# Side-chain changes in a minibinder against a MarR-type protein

A lone tryptophan, the only one in its chain, lies in a largely helical site on the target, an HTH marR-type domain-containing protein from Paenibacillaceae. The binder is a 77-residue miniprotein, and each variant is compared with the incumbent, the best design so far. Nothing here is measured: structures and outcomes alike are computed predictions.

Target sequence: MENEKMNILITNWLSLTQIQMSIANKLEAVLQDKHQLSLKEFYLLLFLFEAPDKKLKLQQLEDMVGLSQSAISRLVSRFEAKGCGALKRDICQDDRRAVYTSLTDIGEEKLDKALVTFKTVLAKEFSGEEFQSLLQKLIYQNSK

Starting binder sequence: MPKLTKAEEKRIKEVMFRNGFPFTSPAAEALNGEDDPVRAYKKFDALQAANAGRASSDPEAREVGDFLLERLKEVEQ

The starting design is the first incumbent, and the model cannot place it reliably on the target.

1. Introducing T24F into the binder decreases its predicted affinity for the target. A small polar loop residue becomes a large aromatic one, but neither design has a dependable pose, so contacts cannot explain the loss.

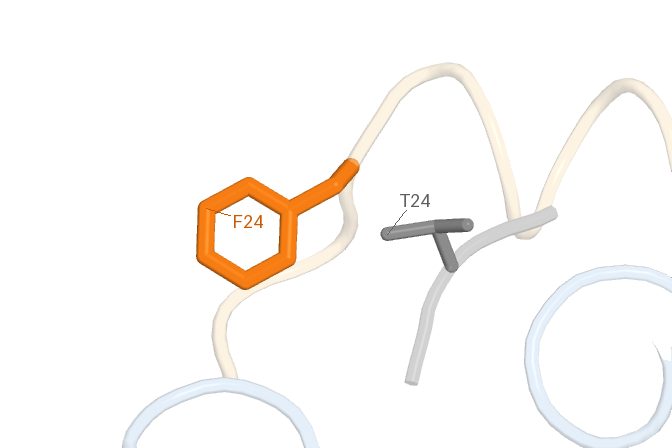
T24F with the old binder laid onto the new pose, the old side chain gray and the new one orange; target residues, blue in other close-ups, are too distant to draw. In every panel, a dashed line is a polar contact in that particular model; some don't hold up in repeat predictions, and the text doesn't count them.

2. F17R is predicted to weaken binding. It replaces a hydrophobic ring in binder helix 1 with a flexible, positively charged side chain. The placement remains uncertain, and the binder keeps Phe17.

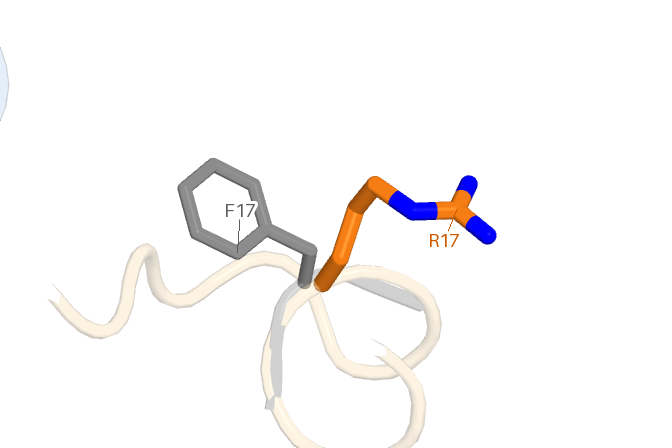
F17R with the old binder laid onto the new pose and no target residue near enough to draw.

3. Adding T24H to the binder should make binding weaker. Again there is no reliable interface to inspect. Both rings tried here fare worse than threonine, which suggests that this loop position prefers a compact side chain.

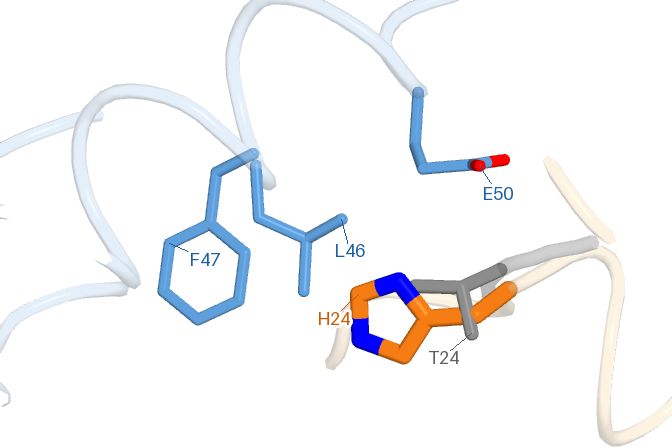
T24H beside target Leu46, Phe47 and Glu50.

4. The model estimates that K13H diminishes binding. Histidine is shorter than lysine and mostly uncharged, so this position in binder helix 1 may need reach or positive charge, though no trustworthy pose is available to check the idea.

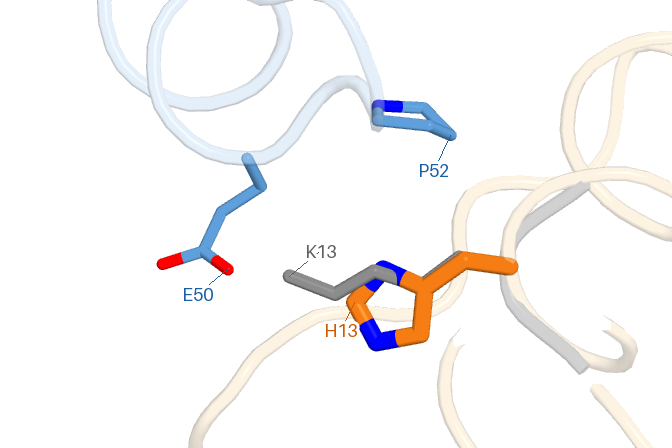
K13H with target Glu50 and Pro52.

5. Introducing K13A, E14Q and Y41F together decreases the computed affinity. Binder helix 1 loses two charged groups, and helix 3 loses a hydroxyl. The pose is still unresolved and the effects cannot be separated. The starting design remains the incumbent.

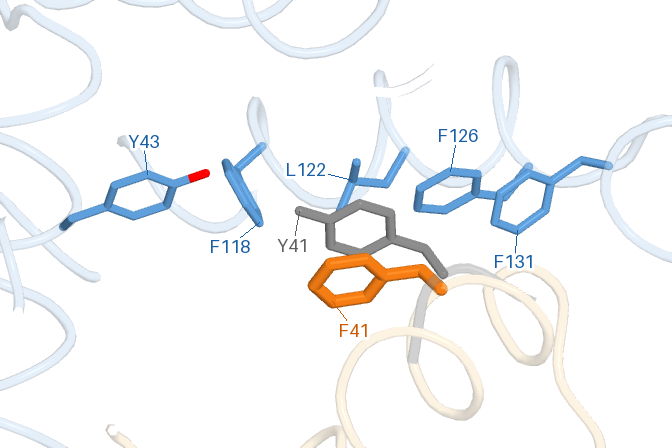
Y41F among target Tyr43, Phe118, Leu122, Phe126 and Phe131.

6. P26D greatly improves predicted binding. The binder now takes a well-defined position, with its Asp26, in helix 2, forming a salt bridge to target Lys119. Charge pairing is a plausible cause. Removing proline also restores a backbone amide hydrogen and relaxes the local geometry, which may contribute. This variant becomes the incumbent.

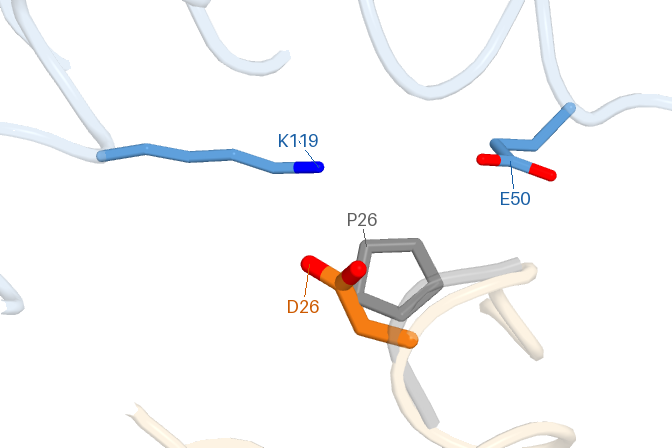
P26D with target Glu50 and Lys119.

7. Adding E76L to the incumbent should make binding weaker. In binder helix 4, Glu76 rests against target Ile139, and leucine reaches target Gln136 as well. Elsewhere, binder Pro37 gains a backbone hydrogen bond to target Gln132, but binder Val38 loses target Leu122 and Ala123, and binder Tyr41 loses target Phe118. The lost hydrophobic packing may outweigh the gains, and the change is set aside.

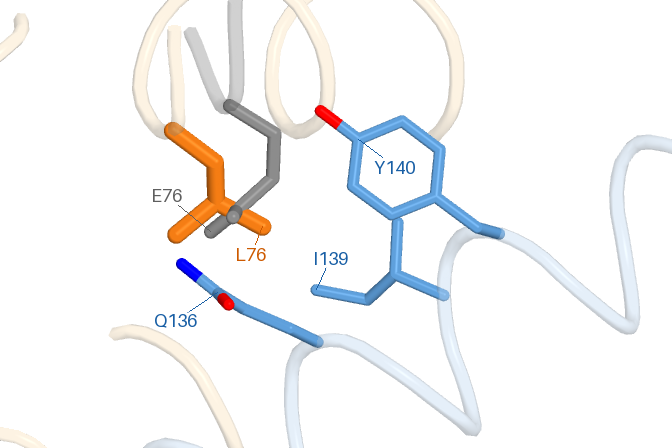
E76L near target Gln136, Ile139 and Tyr140.

8. The model estimates that E14I, Y41V and F44Q together sharply diminish binding. In the incumbent, binder Glu14 lies against target Pro52. From binder helix 3, Tyr41 meets target Phe118, Leu122 and Phe126, while Phe44 meets target Leu16, Gln20, Phe131 and Leu135. The variant can no longer be placed reliably. Withdrawing two rings from a mostly nonpolar surface is the likely cause, although no change is isolated.

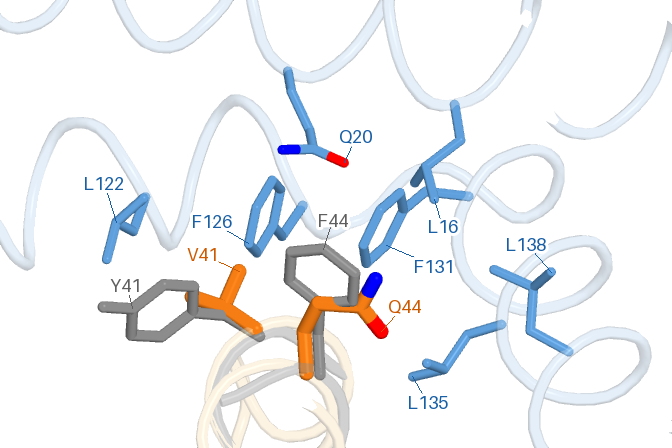
F44Q and Y41V laid onto the earlier design's pose, among target Leu16, Gln20, Leu122, Phe126, Phe131 and Leu135.

9. Introducing G20I, F44Q and R54D greatly decreases predicted affinity, and the defined pose again disappears. In the incumbent, the binder's loop residue Gly20 only grazes target Asp63 and Met64, and its Arg54, in helix 3, only grazes target Asn142. Suspicion therefore falls on F44Q, shared with the previous variant, but the other changes may also do harm.

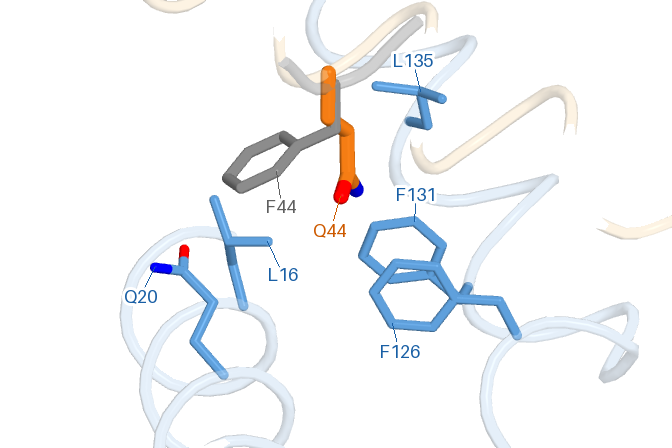
F44Q laid onto the earlier design's pose, with target Leu16, Gln20, Phe126, Phe131 and Leu135.

10. F21I, K42Y and D45Q together improve modelled binding. The binder's loop residue 21 brushes target Met64 before and after. In helix 3, Tyr42 packs against target Leu122 where lysine had no steady partner, while binder residue 45 makes no lasting contact in either form. Binder Ala40 also gains target Phe126, and binder Tyr41 gains a hydrogen bond to target Tyr43. Wider coverage of the hydrophobic surface may explain the gain, but the credit belongs to the set, and all three changes are carried forward.

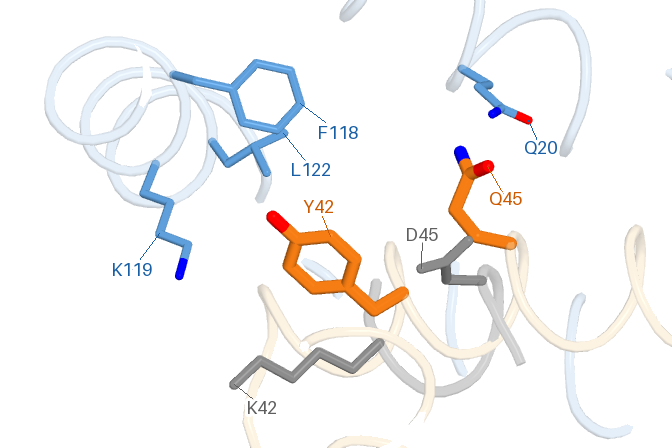
K42Y and D45Q with target Gln20, Phe118, Lys119 and Leu122.

11. Adding E76L to this new incumbent should make binding much tighter. Like glutamate, leucine touches target Ile139 and makes a backbone hydrogen bond to target Gln136, but it also packs against that glutamine and target Leu135. Binder Pro37 gains target Gly128 and Glu129, and binder Lys43 hydrogen bonds to target Gln132, although binder Lys13, Val38 and Ala40 give up contacts.

The same change is unfavorable in variant 7, where leucine does not reach target Leu135. The intervening changes may position the binder so that a nonpolar side chain can use this patch. The value of a change thus depends on its background, and here E76L is kept.

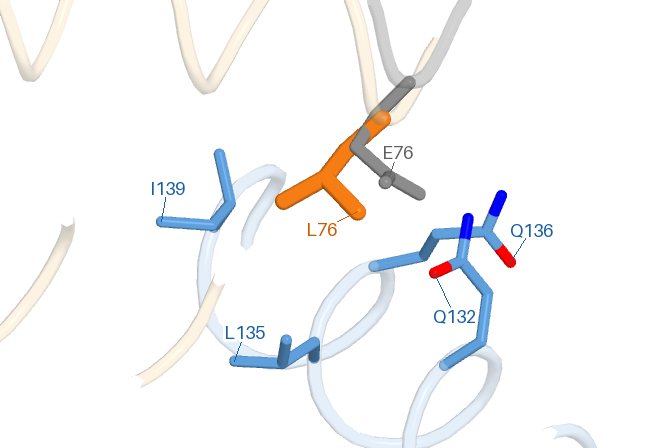
E76L with target Gln132, Leu135, Gln136 and Ile139.

12. The model estimates that K13R, K43L and F44L together leave binding about the same. Binder Arg13 preserves lysine's salt bridge to target Glu50, adding a hydrogen bond to that residue's backbone but losing target Pro52. Binder Leu43 cannot make lysine's hydrogen bond to target Gln132 and only skims target Leu135. Binder Leu44 retains target Gln20, Phe131 and Leu135, exchanging Trp13 for Leu16. Conserving charge at 13 and hydrophobicity at 44 may suffice, or opposing effects may cancel. The incumbent stands.

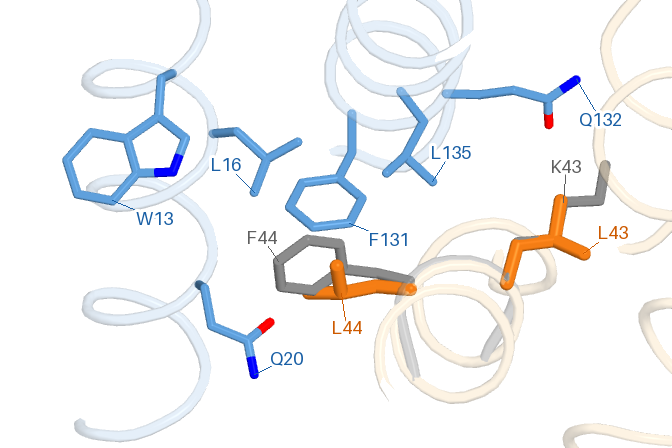
F44L and K43L among target Trp13, Leu16, Gln20, Phe131, Gln132 and Leu135.

13. Introducing G20W greatly decreases the expected affinity. Glycine scarcely reaches target Asp63 and Met64, whereas tryptophan lies against target Gln59, Gln60 and Asp63. Meanwhile binder Lys13, Thr24 and Pro37 lose target Pro52, Phe47 and Gly128, respectively. A bulky ring probably suits this polar patch poorly, and the loop may need glycine's backbone freedom.

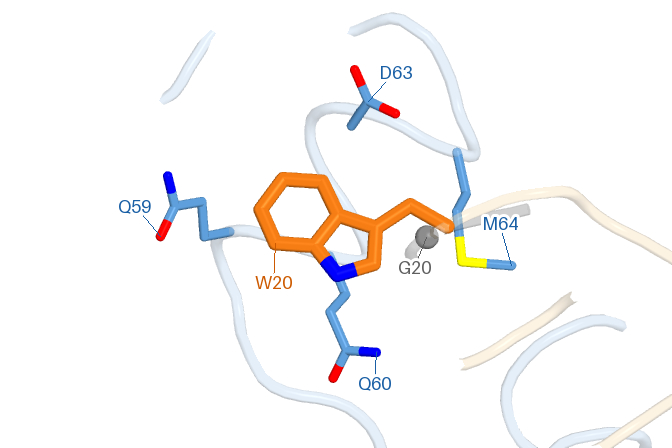
G20W beside target Gln59, Gln60, Asp63 and Met64.

14. A40L is predicted to weaken binding severely. Alanine in binder helix 3 already touches target Phe131 and Gln132, and leucine adds target Phe126 and Gly128. Binder Pro37, however, shifts from target Gly128 and Glu129 to Phe126, and binder Thr24 loses target Phe47. The helix probably sits too close to the target here to accept extra bulk without moving.

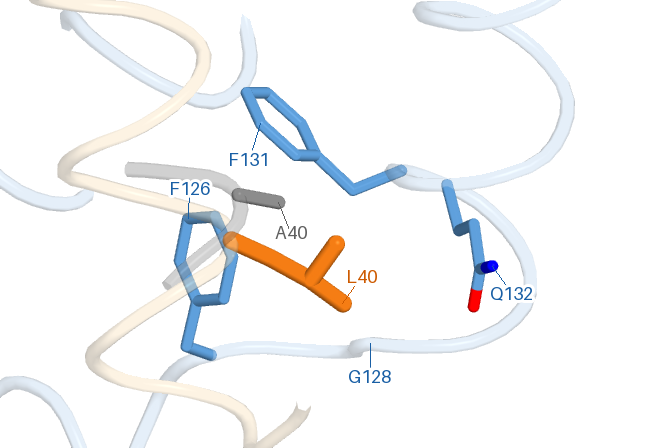
A40L with target Phe126, Gly128, Phe131 and Gln132.

15. Adding F44V to the binder should make binding weaker. Valine keeps target Gln20, Phe131 and Leu135 but loses Trp13, without picking up target Leu16 as leucine does. It is probably too short to fill the space, and its branching near the backbone is also less favorable in a helix.

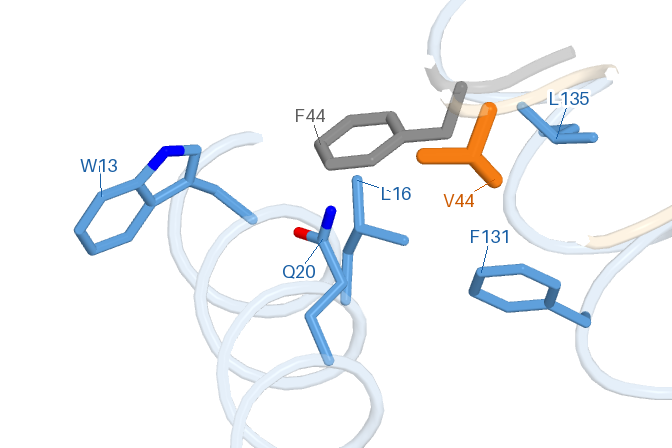
F44V among target Trp13, Leu16, Gln20, Phe131 and Leu135.

16. The model estimates that P37E does not appreciably change binding. Proline, early in binder helix 3, rests on target Gly128 and Glu129. Glutamate keeps the first contact but brings a like charge near the second. Water or side-chain movement may soften the repulsion. The change is not adopted.

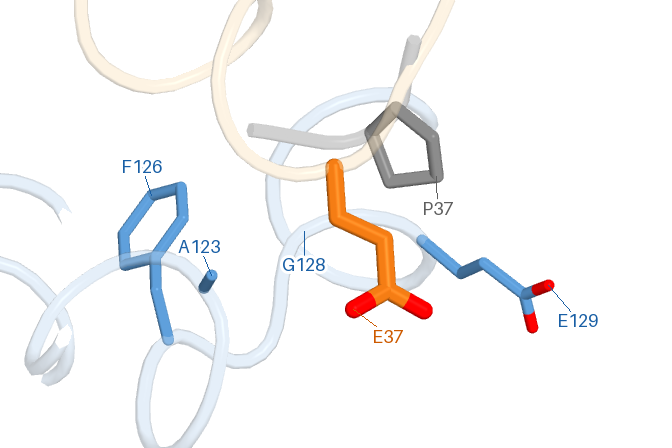
P37E near target Ala123, Phe126, Gly128 and Glu129.

17. Introducing I21R, S25F and D26F greatly decreases predicted affinity. Binder residue 21 remains marginal to target Met64. In helix 2, position 25 trades its hydrogen bonds to target Glu50 for packing against target Leu46, Leu115, Phe118 and Lys119, and position 26 trades its salt bridge to target Lys119 for contact with Phe118. Nonpolar contact seems a poor substitute for these polar pairings, though the loss cannot be assigned to one change.

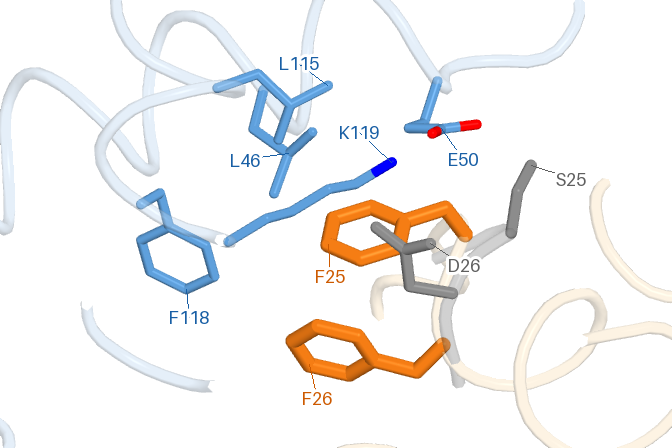
S25F and D26F with target Leu46, Glu50, Leu115, Phe118 and Lys119.

18. F44W weakens computed binding. The larger ring keeps target Phe131 and Leu135 but loses Trp13 and Gln20. As with valine, contacts shift elsewhere, including the loss of target Phe47 by binder Thr24. Together, the variants at position 44 suggest a space that fits phenylalanine or leucine better than a smaller or larger side chain.

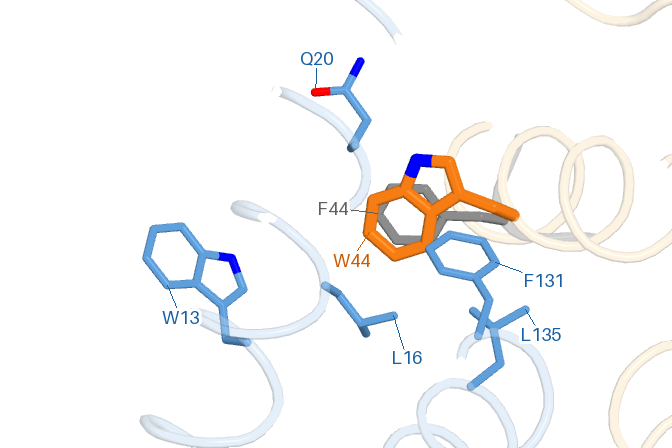
F44W among target Trp13, Leu16, Gln20, Phe131 and Leu135.

The best design overall is variant 11, which carries F21I, P26D, K42Y, D45Q and E76L. Its interface is modelled with confidence, and it is predicted to bind far better than the starting design.

Final binder sequence: MPKLTKAEEKRIKEVMFRNGIPFTSDAAEALNGEDDPVRAYYKFQALQAANAGRASSDPEAREVGDFLLERLKEVLQ

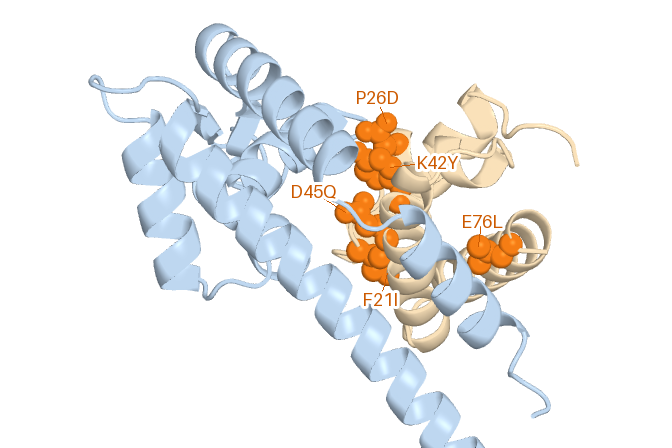
The whole final complex, with the target pale blue, the binder pale orange and the side chains that differ from the start as orange spheres.

The predictions favor a binder whose helix 3 covers the target's hydrophobic surface. Binder Tyr41 packs among target Ile23, Phe118, Leu122 and Phe126 and, along with binder Gln45 in the final model, hydrogen bonds to target Tyr43. Binder Tyr42 adds contact with target Leu122. Binder position 44 does best with phenylalanine, or perhaps leucine, against target Phe131 and Leu135. With Ile21, Tyr42 and Gln45 present in the binder, leucine at 76 extends this packing to target Leu135 and Ile139.

Beside that surface, the predictions favor matched polar groups: an acid at binder position 26 for target Lys119, and a positive side chain at 13 and serine at 25 for target Glu50. They also favor retaining binder Phe17 and Thr24 against target Phe47. They disfavor bulk at binder positions 20 and 40, rings at 24, and a side chain at 44 that is too small, too large or, less certainly, polar. Giving up the polar pairs for more hydrophobic contact also appears to be a poor trade.